The target is acyl carrier protein from Hyphomicrobiales.

Target sequence: MDKQADVISRLQAIFREELDLPNLQISPQSTPDDVDGWDSLATIRIVAAVEREFDREFEAAQIESIRSVADLISMIAA

Starting binder sequence: MEELREFLRKLHLREERSDEEKLGYIEVVVLLFIVRAAMRGASLEELRKIFEEAKEALREYFKAIGNMEGLERVLKNAEGMFDRMMRRLSQ

Co-folded model of the target and the binder:
Amino acid sequence: MDKQADVISRLQAIFREELDLPNLQISPQSTPDDVDGWDSLATIRIVAAVEREFDREFEAAQIESIRSVADLISMIAA
Amino acid sequence: MEELREFLRKLHLREERSDEEKLGYIEVVVLLFIVRAAMRGASLEELRKIFEEAKEALREYFKAIGNMEGLERVLKNAEGMFDRMMRRLSQ
């Protein structure tokens, strides 16, 4: 389905903006260890941007459980 | 700030989480409220006021549960992250 590809594309735009990496490419397997600048504050900023982009509101426990972009995709789909 | 106080009350009642895990959640939630307000267009002045109100709520909570060491840790971490955020926004 094109829906997952659309989600990944929108997430990539968010990551590029929040991390100031305009050429960054992400995949479901991308992790904080793989992506420059993806620290705790960046995670919070990215999550807030995701909430606005996808009209969601996440719990702190969900946010602390993020290990990869795949986790963000699952949170958006839920 | 009523949302933060409600979060703190709910978190206190969750016995399955360690004290250390709870401090981490508090730090995340405080900063999340600030970032959400910024994305809604709050001014730098409004963000400072919101953060001061959040710190007051934290002081009340930690005093009530008798964990002033936890307060010190949470305030230090949250203030550092808030200062970094404010510098970015003022550029």
């Amino acid at each position: 389905m094109d829906k997952q590809a659309d989600v990944i594309s929108r997430l990539q735009a968010i990551f590029r903006e929040e991390l100031d990496l305009p050429n960054l490419q992400i995949s479901p397997q991308s992790t904080p260890d793989d992506v420059d600048g993806w620290d705790s504050l960046a995670t919070i900023r990215i999550v807030a941007a995701v909430e606005r982009e996808f009209d969601r509101e996440f719990e702190a426990a969900q946010i602390e459980s993020i290990r990869s972009v795949a986790d963000l995709i699952s949170m958006i789909a839920a | 700030m009523e949302e933060l106080r409600e979060f703190l009350r709910k978190l206190h009642l969750r016995e399955e989480r360690s004290d250390e895990e709870k401090l981490g959640y508090i730090e995340v939630v405080v900063l999340l409220f600030i970032v959400r307000a910024a994305m809604r267009g709050a001014s730098l002045e409004e963000l400072r006021k919101i953060f001061e109100e959040a710190k007051e709520a934290l002081r009340e909570y930690f005093k009530a549960i008798g964990n002033m060491e936890g307060l010190e840790r949470v305030l230090k971490n949250a203030e550092g992250m808030f200062d970094r955020m404010m510098r970015r926004l003022s550029q």

However plausible they seem, the structures and binding effects described here are computed predictions, not measurements.

What happens with M to E at position 39, in the binder's second helix? The design is predicted to bind worse, and the starting sequence stays. M39 lies against target A48, A49 and R52 and makes a backbone hydrogen bond to R52. The glutamate cannot be placed reliably, so lost nonpolar packing is only a possible explanation.

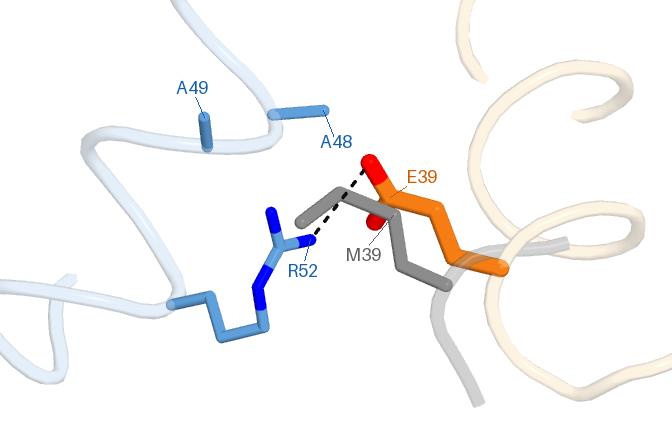
M to E at position 39, with the old side chain in gray, the new one in orange, and target A48, A49 and R52 in blue. Here and below, any dashes link polar atoms that lie close in one sampled model; the discussion ignores those that don't recur across predictions.

How does M to Y at position 85, in the fourth helix, fare? Predicted affinity rises sharply, and this becomes the best design so far. The methionine has no consistent partner on the target, whereas the tyrosine rests against L41 and R45, suggesting that its broad ring covers surface the methionine misses. Binder R84 also gains a salt bridge to target D39, and binder R88 a hydrogen bond to the backbone of target E18.

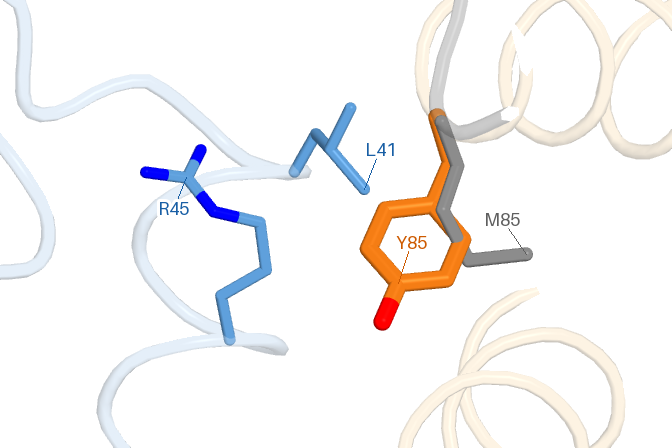
M to Y at position 85, with target L41 and R45.

With Y85 in place, what does M to S at position 81, one helical turn away, do? The design is predicted to bind far worse, so M81 stays. The methionine only grazes target S40, L41 and I44, and the serine grazes L41 alone, while binder R84 loses its salt bridge to target D39. Such light contacts hardly explain so large a drop, though the methionine's bulk may support the packing around it.

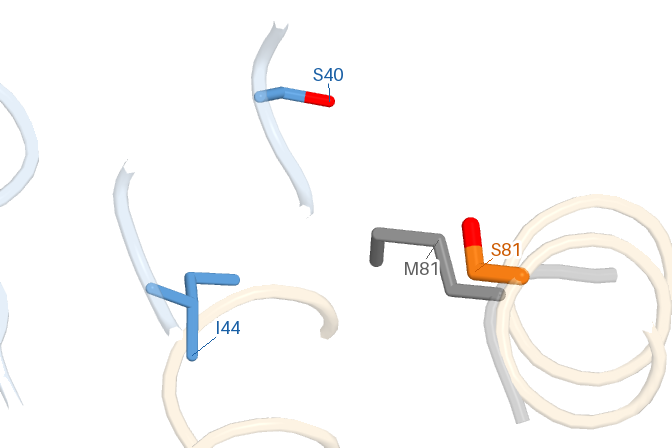
M to S at position 81, with target S40 and I44.

What about V to K at position 29, in the second helix? This design is predicted to bind better, and the mutation is carried forward. The valine sits against target A60, which the lysine merely brushes, so the local contacts do not explain the gain. Elsewhere, binder M81 settles onto target L41, which may contribute.

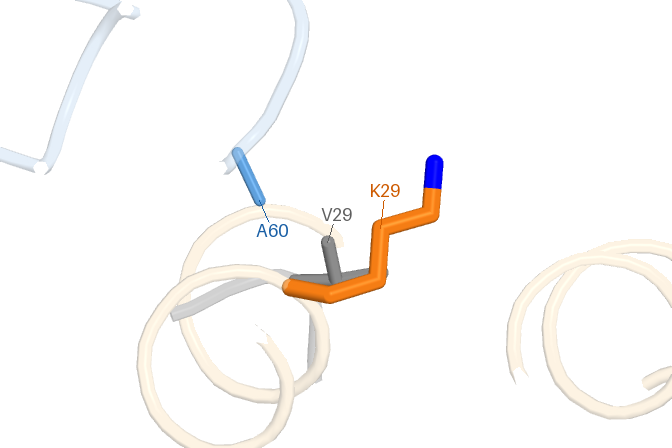
V to K at position 29, beside target A60.

Does R to A at position 88, in the fourth helix, matter? Predicted affinity hardly moves, and R88 is retained. The arginine hydrogen-bonds to the backbone of target E18 and leans on target R45, another positive residue, while the alanine scarcely reaches R45. Lost contacts and relieved repulsion may cancel, and binder L32 also picks up target A48.

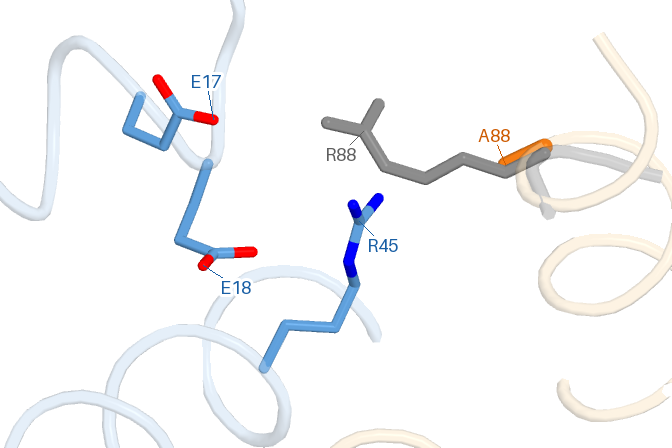
R to A at position 88, with target E17, E18 and R45.

What comes of M to Q at position 39? Predicted affinity falls, and the mutation is dropped. Glutamine keeps the contact with target A48 but gives up A49 and R52, including the backbone hydrogen bond. Binder R40 also ends up near the like charge of target R52, and binder M81 slips off target L41. Together with the glutamate result, this suggests that the site prefers a nonpolar side chain.

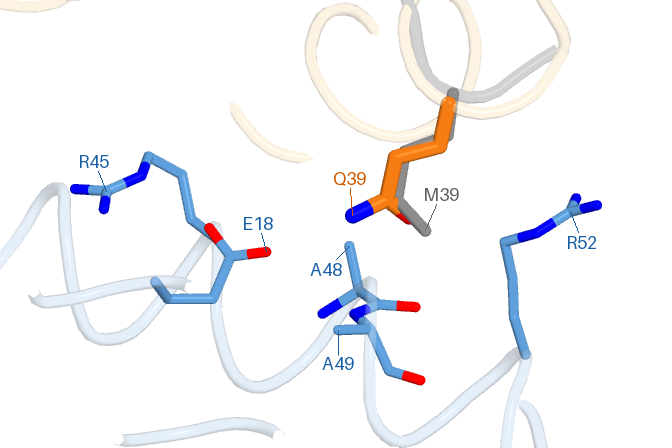
M to Q at position 39, with target E18, R45, A48, A49 and R52.

How does the binder respond to R to G at position 36, in the second helix? It is predicted to bind much worse, so R36 remains. The arginine forms a salt bridge with target E51 and a hydrogen bond to the backbone of target F58. The glycine's placement is uncertain, but it has no side chain to make either interaction and may also loosen the helix.

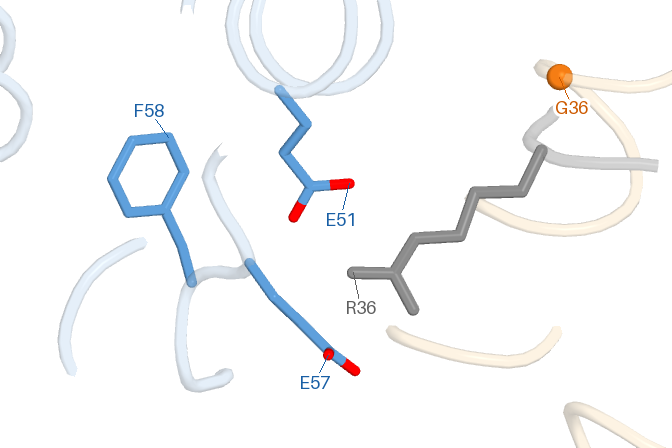
R to G at position 36, with target E51, E57 and F58.

What does M to L at position 39 bring? Predicted binding is about level with the best design so far, which keeps M39. Leucine loses target A49 but preserves the packing against A48 and R52 and the backbone hydrogen bond to R52. This fits the idea that nonpolar character matters more here than methionine's exact shape.

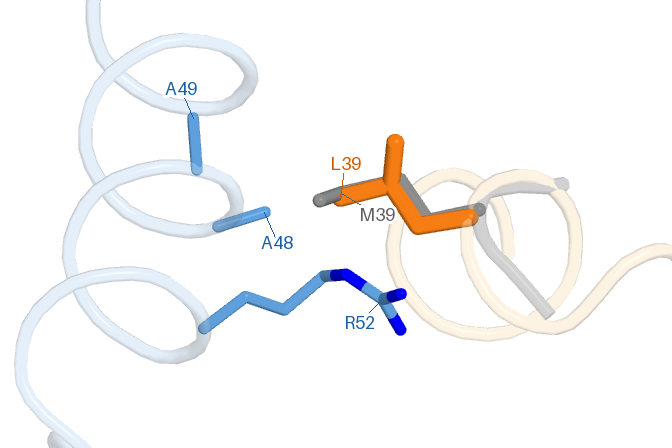
M to L at position 39, with target A48, A49 and R52.

What is the effect of Y to I at position 25, early in the second helix? Predicted affinity rises, and I25 joins K29 and Y85 in the best design so far. Isoleucine keeps the tyrosine's contacts with target A61 and E64 and adds A60, against which binder K29 now rests too. The smaller, branched side chain may fit these alanines more closely. The gain comes even though binder R84 lets go of target D39 and L41.

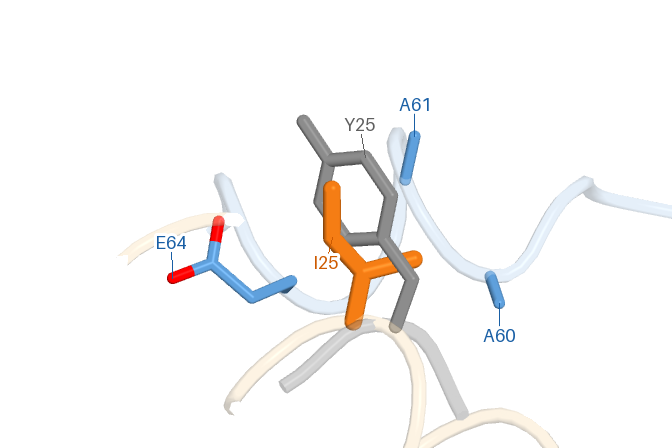
Y to I at position 25, with target A60, A61 and E64.

What follows from reversing a charge, with R to E at position 88? The design is predicted to bind about as well as before and is not adopted. Glutamate replaces the like-charge pairing with a salt bridge to target R45, but gives up the packing there and the hydrogen bond to target E18. Binder R84 also regains target D39 and L41. The new salt bridges may add little because water competes for charged groups.

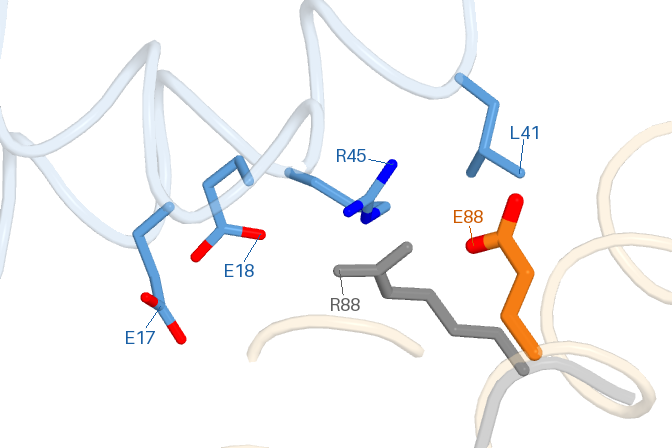
R to E at position 88, with target E17, E18, L41 and R45.

Where does K to Q at position 29 lead? Predicted affinity is essentially unchanged, and K29 stays. Both side chains lie against target A60, so the lysine's positive charge appears unnecessary, and a long neutral side chain serves similarly.

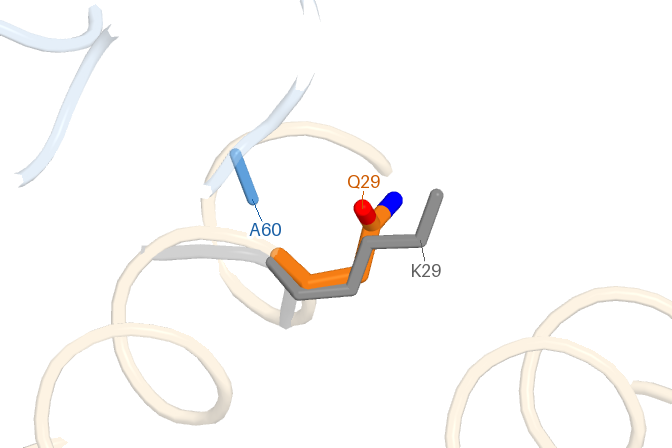
K to Q at position 29, beside target A60.

How does R to A at position 36 turn out? Predicted affinity falls steeply, and the design is set aside. Alanine makes no lasting contact with the target, so the links to E51 and F58 vanish, and binder L32 also loses target I63. Because alanine suits helices well, the missing side-chain interactions look a likelier cause than flexibility, both here and with glycine.

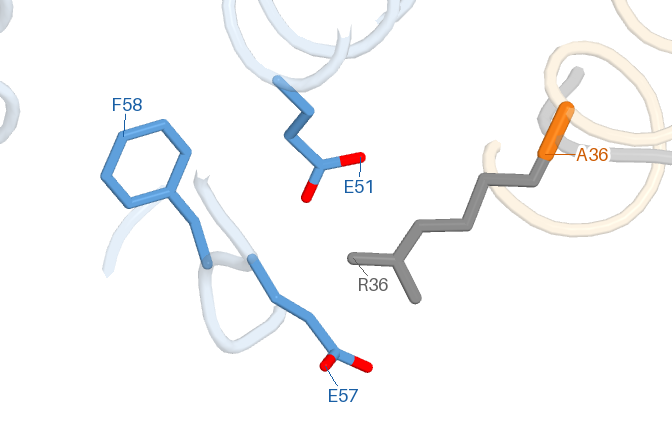
R to A at position 36, with target E51, E57 and F58.

What if the mutation is E to Q at position 21, near the start of the second helix? Predicted binding stays much the same, and E21 is kept. The glutamate sits near the negative charge of target E64, which the neutral glutamine only skims. Any repulsion there seems to cost little.

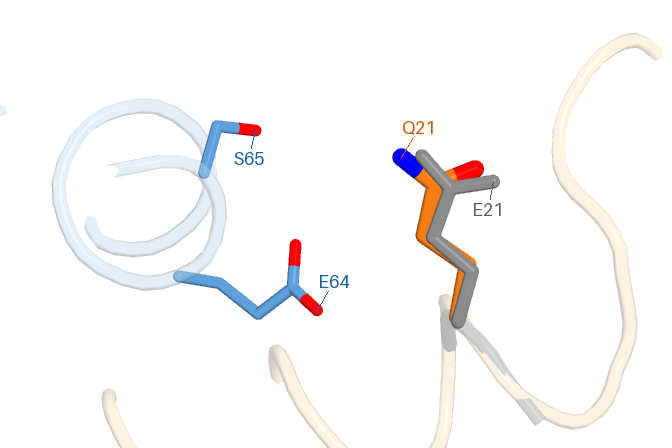
E to Q at position 21, with target E64 and S65.

How about R to F at position 17, in a binder loop? Predicted affinity holds steady, so the mutation is not carried forward. Phenylalanine lies against target A61, which the arginine hardly reaches, and binder R36 gains a salt bridge to target E57. Why these added contacts bring no clear benefit is not evident.

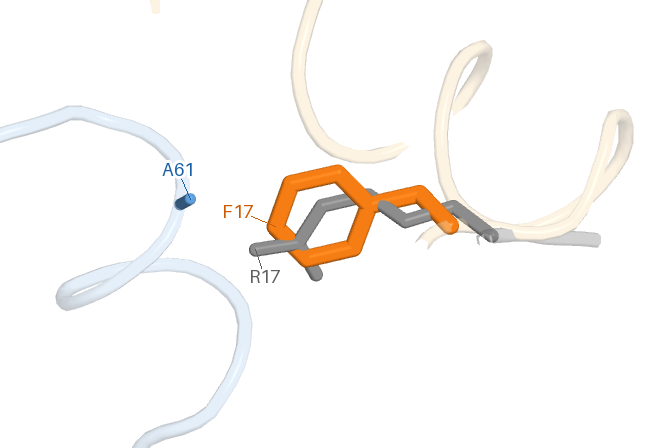
R to F at position 17, beside target A61.

What does L to M at position 31, midway along the second helix, do? The design is predicted to bind about equally well, and L31 remains. Both residues press against target I44, probably offering it a similar amount of nonpolar surface.

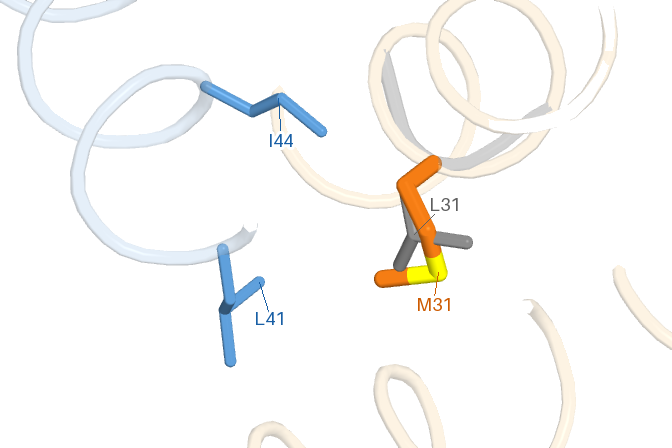
L to M at position 31, with target L41 and I44.

What happens with V to T at position 28, in the same helix? There is no clear change in predicted affinity, and V28 stays. Threonine, similar in shape, keeps the contacts with target I44, A60, I63 and E64 and adds a hydrogen bond to E64. That bond may only repay the cost of taking a hydroxyl out of water. Meanwhile, binder R84 regains target D39 and L41, and binder F7 loses target A60.

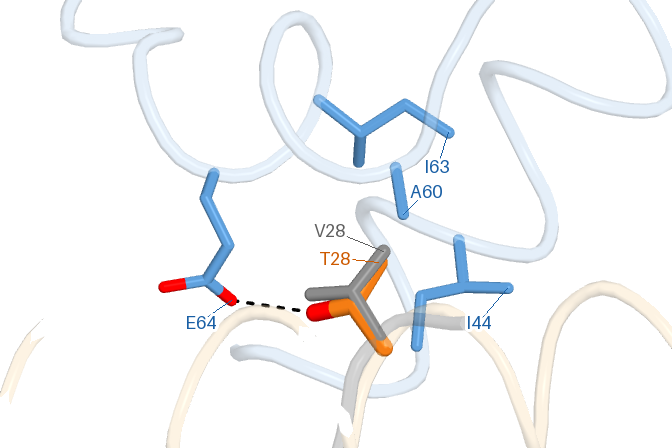
V to T at position 28, with target I44, A60, I63 and E64.

How does R to H at position 36 compare? Predicted affinity is about the same, and the best design so far keeps its arginine. Histidine hydrogen-bonds to target E51, without the salt bridge or the bond to the backbone of target F58. Set beside glycine and alanine, it suggests that a polar link to E51 is what counts here.

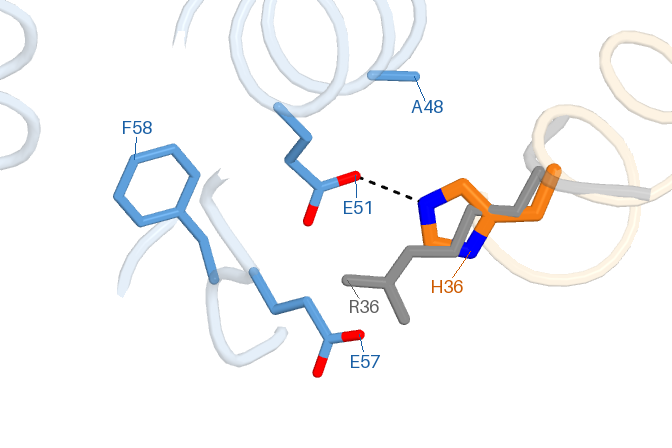
R to H at position 36, with target A48, E51, E57 and F58.

The best design overall carries Y to I at position 25, V to K at position 29 and M to Y at position 85. It is predicted to bind far better than the starting design, and its interface is modelled with confidence.

Final binder sequence: MEELREFLRKLHLREERSDEEKLGIIEVKVLLFIVRAAMRGASLEELRKIFEEAKEALREYFKAIGNMEGLERVLKNAEGMFDRYMRRLSQ

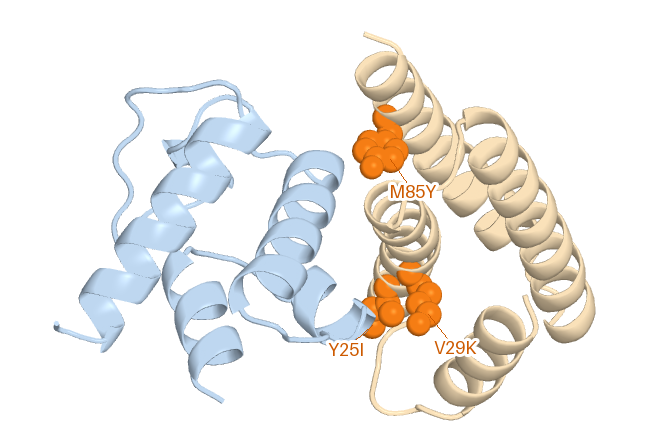
The final complex, with the target in pale blue, the binder in pale orange and the side chains that differ from the start as orange spheres.

Against this target, the predictions favor a nonpolar helical face, with binder I25, V28, L31, L32 and V35 covering the surface around target I44, A60, A61 and I63. Isoleucine is preferred to tyrosine at position 25, and lysine to valine at position 29, where glutamine does about as well as lysine. Position 36 needs a side chain able to bond to target E51, such as arginine or histidine. Position 39 needs a nonpolar one, methionine or leucine, against target A48 and R52. On the fourth helix, the predictions favor tyrosine at position 85, over target L41 and R45, with methionine nearby at position 81.

The choices to avoid are glycine or alanine at position 36, serine at position 81, and glutamate or glutamine at position 39. The mutations tried at binder positions 17, 21, 28, 31 and 88 leave predicted affinity about where it is, so an extra contact or a better charge match is not in itself a reason to expect tighter binding.